# Side-chain replacements in a minibinder against diphthamide biosynthesis protein 3

Diphthamide biosynthesis protein 3 is a small metal-binding protein that helps modify translation elongation factor 2.

Target sequence: MSYDDVEIEDMEWNEELQAYTYPCPCGDLFQITKDDLKLGEEIARCPSCSLYITVIYNIEDFSDHNRNNKPLQPSNPQSLTVA

Starting binder, 83 residues: SVRRLARIIRRMIREMIPDVDEIIRLDPEMRERARRIKEWLEGERRRLDERPEDERFLEKLFRTLLALREFIMKVIEARRRSQ

This is the structural model for those sequences.
Amino acid sequence: MSYDDVEIEDMEWNEELQAYTYPCPCGDLFQITKDDLKLGEEIARCPSCSLYITVIYNIEDFSDHNRNNKPLQPSNPQSLTVA
Amino acid sequence: SVRRLARIIRRMIREMIPDVDEIIRLDPEMRERARRIKEWLEGERRRLDERPEDERFLEKLFRTLLALREFIMKVIEARRRSQ
């Protein structure tokens, strides 16, 4: 069970880590890399303790198909309605 | 039950505070983080006092406390080994 469910828009982008970060109760930062988001990963883990958060995002914003993988908020991108 | 889980959680927080205080007093490297953990624990205790909680919220809090307690004990153990 995750500590919290966090919208990616509420996380902070860290250029040096190439990751989104969010404060952990242990005083460290939950982290999820852009590469992990592209693979469909939803879990941002704390490097110090065993806590994690579930990151809420639209995978289409980070997929190679969209090519819009900069840190953008989901703004209801086109659905993949073509089967 | 919700009342039993809330009572367990209150006891866990109360029992964790002395260990966090030990880190604050004795571990300069972890002191700032231990202060943040203490503030978070006290905030959650007040939250429990101030409004009704449902079982899902309490289960998340309980699991979070287990993870934080594990981390606190690891910090204390690591300091003791290095002495």

The site comprises the target's N-terminus (M1 to D4), the loop-to-strand segment P25 to D28, and the loop S48 to L51. Helices 2 and 3 of the binder face it. All structures and binding effects described here are computed and await experimental testing. Each mutant is built on and compared with the template, the best design so far.

## 1. R33M, R63V and L68N

Binder R33, on helix 2, hydrogen-bonds to target S48 and the C26 backbone and rests on G27. On helix 3, R63 touches target M1, and L68 covers P25 and C26. Together, these replacements produce far looser predicted binding. No reliable complex emerges. Lost hydrogen bonds or a polar amide in place of leucine could each be responsible.

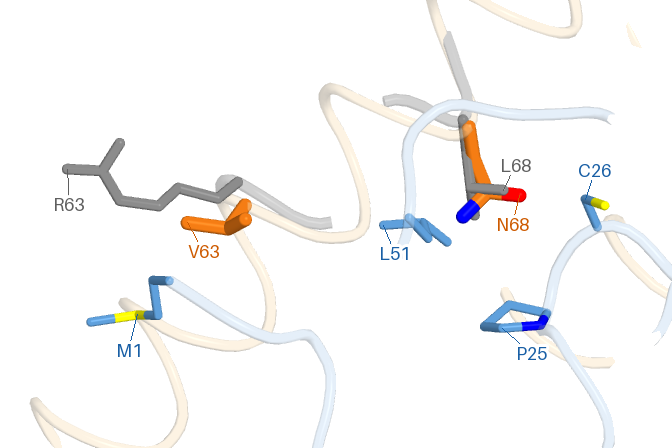
L68N and R63V overlaid on the template's pose near target M1, P25, C26 and L51, with old side chains gray, new ones orange and target residues blue. Each close-up shows one of several predicted models, with close polar atoms joined by dashes; only those that persist from model to model count as bonds in the text.

## 2. I37W, E59L and T64V

Binder I37 lies against target C26, E59 against M1, and T64 against Y3 and L51. The model estimates that replacing all three greatly diminishes binding. The binder's placement becomes uncertain. Tryptophan may be too large beside C26, although its effect is not isolated.

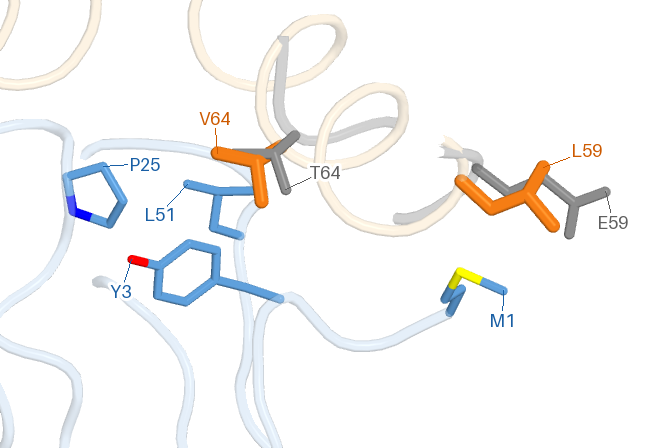
T64V and E59L overlaid on the template's pose near target M1, Y3, P25 and L51.

## 3. R33I, R36E and K60R

Besides removing the hydrogen-bonding R33, this mutant alters binder R36, which grazes target G27, and K60, which contacts M1. The result is a large loss of predicted affinity, with no dependable pose. Isoleucine has no side-chain hydrogen-bond donor, and glutamate may be repelled by target D28.

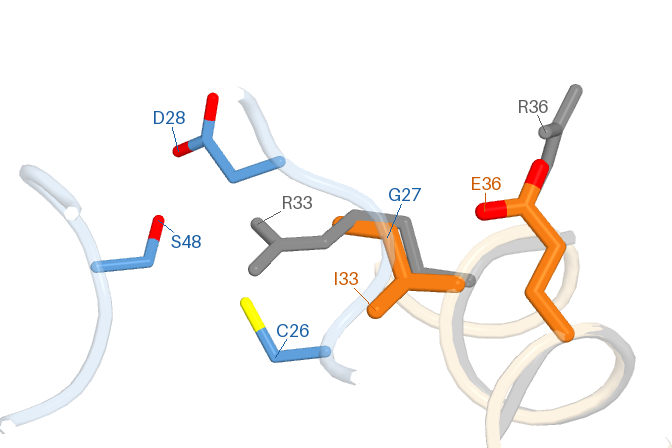
R33I and R36E overlaid on the template's pose near target C26, G27, D28 and S48.

## 4. L68G, E70D and F71W

Binder L68 covers target P25 and C26, E70 brushes S50, and F71 sits against C26, S48 and C49. According to the prediction, the mutant binds far worse than the template. Its orientation is unresolved. Glycine probably leaves a cavity and weakens the helix, while tryptophan may crowd the cysteines.

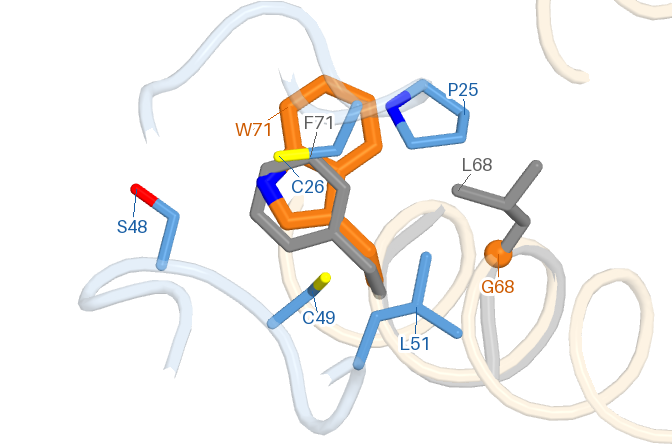
F71W and L68G overlaid on the template's pose near target P25, C26, S48, C49 and L51.

## 5. L68R

Here the binder's leucine over target P25 and C26 is replaced alone. Predicted binding trails far behind that of the template. The model finds no convincing arrangement, suggesting that this nonpolar patch cannot accommodate a long, charged side chain. Loss of the leucine may also have contributed in mutants 1 and 4.

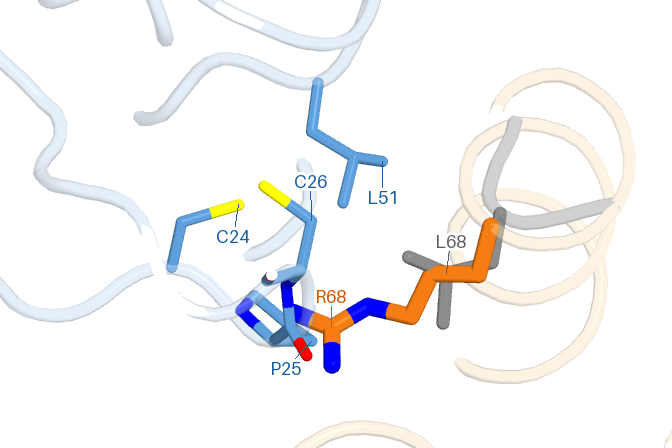
L68R overlaid on the template's pose near target C24, P25, C26 and L51.

## 6. R63H

Binder R63 leans on target M1. Histidine in its place produces tighter predicted binding, and R63H enters the template. H63 touches the same methionine, so the contacts do not explain the gain. A compact, mostly neutral ring may suit that nonpolar side chain better.

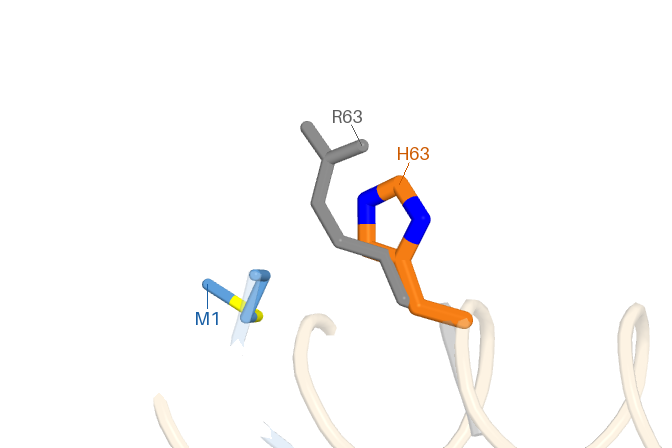
R63H beside target M1.

## 7. R3A and R33Q

Binder R3, on helix 1, has no persistent target contact, whereas R33 engages C26, G27 and S48. The model estimates that the pair boosts binding, and both are carried forward.

Q33 retains the hydrogen bond to the C26 backbone and packs against C26 and G27, but lacks the bond to S48. Binder R36 settles onto G27 and T64 onto P25, while E59 leaves M1. The shorter glutamine may permit closer seating, though a contribution from R3A cannot be excluded.

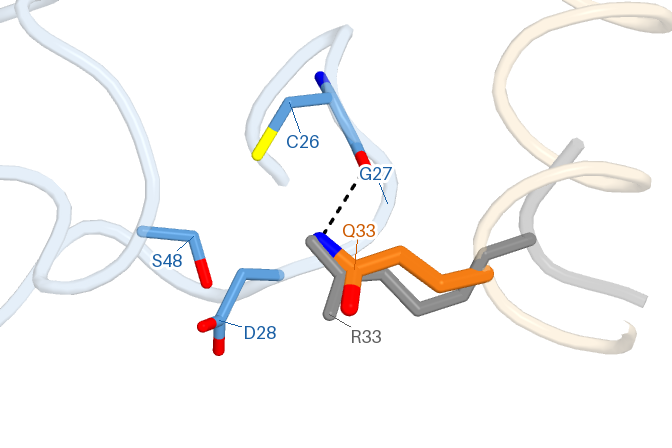
R33Q beside target C26, G27, D28 and S48.

## 8. W40I

Binder W40, on helix 2, hydrogen-bonds to target Y3 and packs against Y3 and P25. This replacement brings a large loss of predicted affinity. I40 reaches only P25. Binder R36 also loses a hydrogen bond to the G27 backbone, and T64 loses touch with P25. A small, branched side chain apparently cannot support the surrounding interface as the broad ring does.

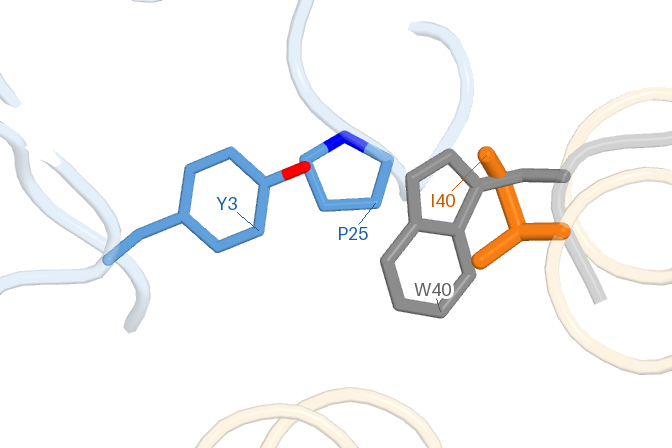
W40I beside target Y3 and P25.

## 9. R36E, I37F and T64D

In the template, R36 hydrogen-bonds to the target's G27 backbone, I37 touches C26, and T64 nestles among Y3, P25 and L51. The mutant is predicted to bind far worse, and no credible complex forms. Plausible causes include the lost hydrogen bond, crowding by phenylalanine, and a carboxylate among largely nonpolar neighbors.

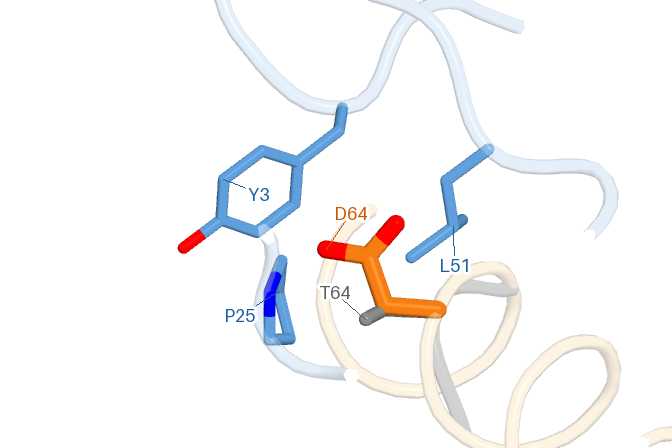
T64D overlaid on the template's pose near target Y3, P25 and L51.

## 10. Q33R and I37S

Binder Q33 bonds to the target's C26 backbone, and I37 packs on the same cysteine. Predicted binding by this mutant resembles that of the template, which is retained. R33 gives up the C26 bond but forms a salt bridge with D28 and a hydrogen bond with S48. S37 still touches C26 and bonds to the P25 backbone. Polar gains may offset the lost bond and reduced nonpolar surface.

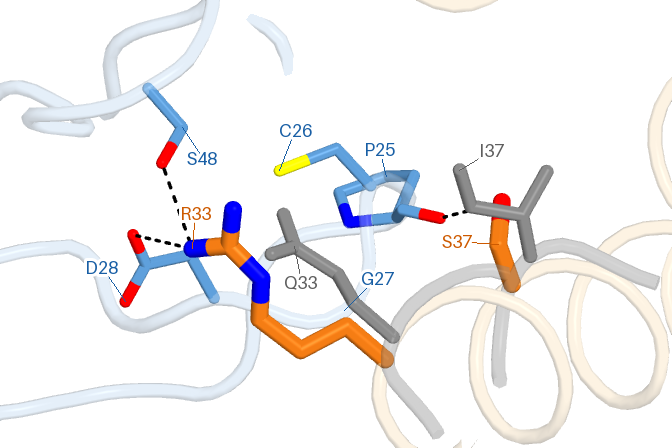
Q33R and I37S beside target P25, C26, G27, D28 and S48.

## 11. Q33S and R36Q

Binder Q33 and R36 hydrogen-bond to the backbones of target C26 and G27, respectively. Shortening both produces much looser predicted binding, without a well-defined pose. The new side chains remain polar but may lack the reach to meet that backbone.

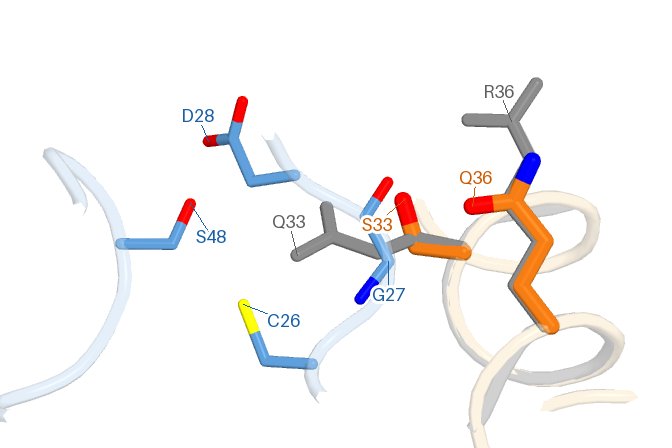
Q33S and R36Q overlaid on the template's pose near target C26, G27, D28 and S48.

## 12. M16L, I37M and K74R

Binder M16 (helix 1) and K74 (helix 3) make no lasting target contact, while I37 rests on C26. The model estimates that these replacements improve binding, and all three join the template.

L16 remains off the interface, M37 keeps the C26 contact, and R74 hydrogen-bonds to the S48 backbone. Binder Q33 now also touches D28 and bonds to S48. Flexible methionine may fit the cysteine better, and arginine may anchor the loop, but their contributions cannot be separated.

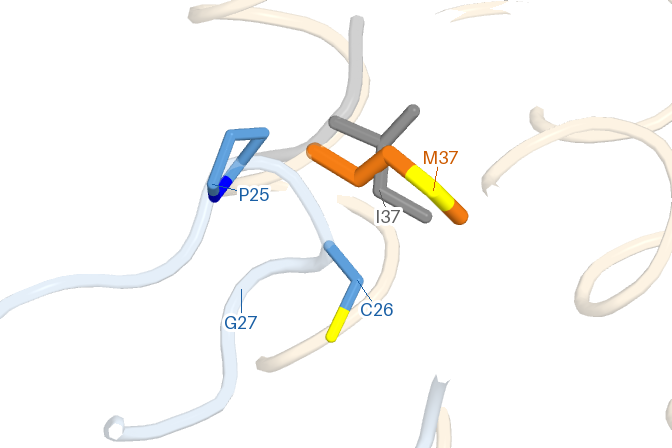
I37M beside target P25, C26 and G27.

## 13. Q33R

Binder Q33 now bonds to target S48 and the C26 backbone and lies against G27 and D28. Restoring arginine alone gives a loss of predicted affinity. R33 preserves these interactions and adds a salt bridge to D28, while binder E59 regains M1, so the contacts do not account for the decline. The cost of ordering and desolvating arginine may outweigh the ion pair.

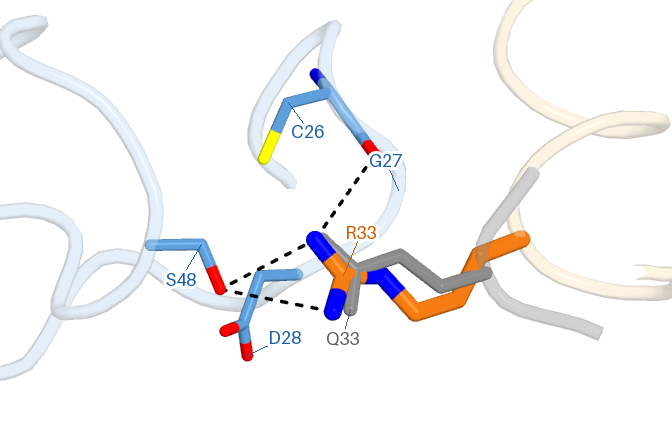
Q33R beside target C26, G27, D28 and S48.

## 14. W40Y

In the current template, W40 packs against target Y3 and P25 without its earlier hydrogen bond. According to the prediction, the tyrosine mutant binds about as well, and the template keeps tryptophan. Y40 touches only P25, and binder T64 loses L51. Isoleucine also kept only P25 yet fared far worse in an earlier template, so aromatic bulk may matter more than the Y3 contact itself.

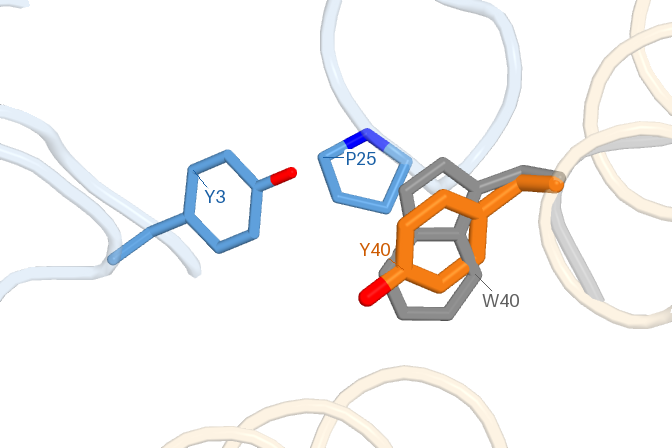
W40Y beside target Y3 and P25.

## 15. H63D, A67F and L68I

Along binder helix 3, H63 meets target M1, A67 meets L51, and L68 covers P25 and C26. Predicted binding by this mutant trails that of the template. D63 and I68 keep their partners, and F67 spreads across M1, C49, S50 and L51. However, binder T64 loses L51 and R74 loses its S48 bond. The ring may wedge the helix away, although either other replacement could contribute.

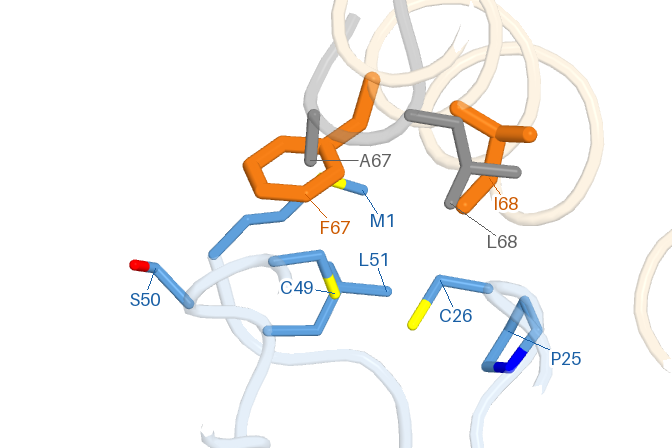
A67F and L68I beside target M1, P25, C26, C49, S50 and L51.

## 16. T64Y

Binder T64 sits among target Y3, P25 and L51. Tyrosine here produces far looser predicted binding. Y64 retains these neighbors and hydrogen-bonds to D4, while binder K60 gains a Y3 contact and a salt bridge to D4. The added contacts leave the loss unexplained, though the ring may strain a space suited to threonine.

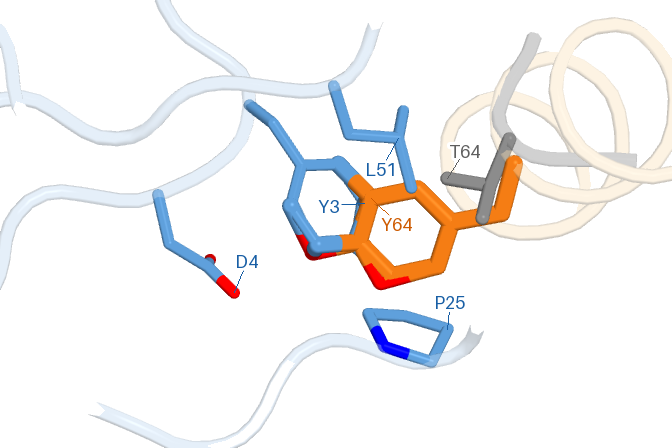
T64Y beside target Y3, D4, P25 and L51.

## The resulting design and the target's preferences

The best design is mutant 12, which carries R3A, M16L, R33Q, I37M, R63H and K74R. Its interface is modeled with confidence, and it is predicted to bind far better than the starting binder.

Final sequence: SVARLARIIRRMIRELIPDVDEIIRLDPEMREQARRMKEWLEGERRRLDERPEDERFLEKLFHTLLALREFIMRVIEARRRSQ

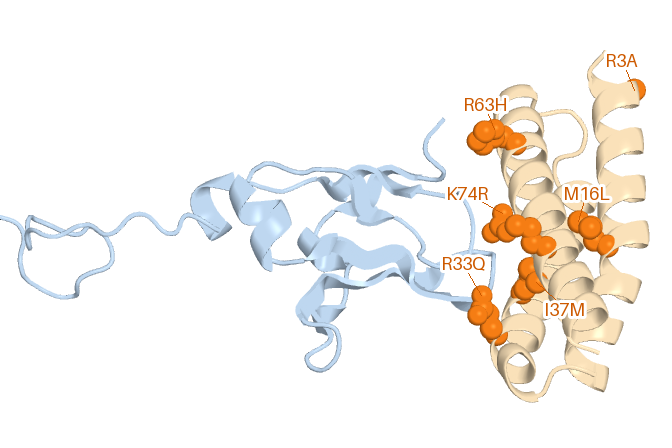
The final complex, with the target pale blue, the binder pale orange and side chains that differ from the start as orange spheres.

The predictions favor nonpolar cover for target P25 and C26, supplied by binder L68, M37 and an aromatic residue at 40, either tryptophan or tyrosine. Position 37 also tolerates serine, at least alongside R33. F71 covers target C26, S48 and C49, although it is never varied alone. The small T64 and A67 fit against target L51, and histidine is preferred to arginine at 63, beside M1.

Around this core, the favored design uses polar side chains long enough to reach the target's backbone: Q33 to C26, R36 to G27 and R74 to S48. Single replacements argue against arginine at 68 or 33, isoleucine at 40 and tyrosine at 64. Combined replacements cast less certain doubt on acids at 36 or 64 and large rings at 37 or 67. Overall, the predictions favor a close fit to the two cysteine-bearing loops over added salt bridges to target D4 or D28.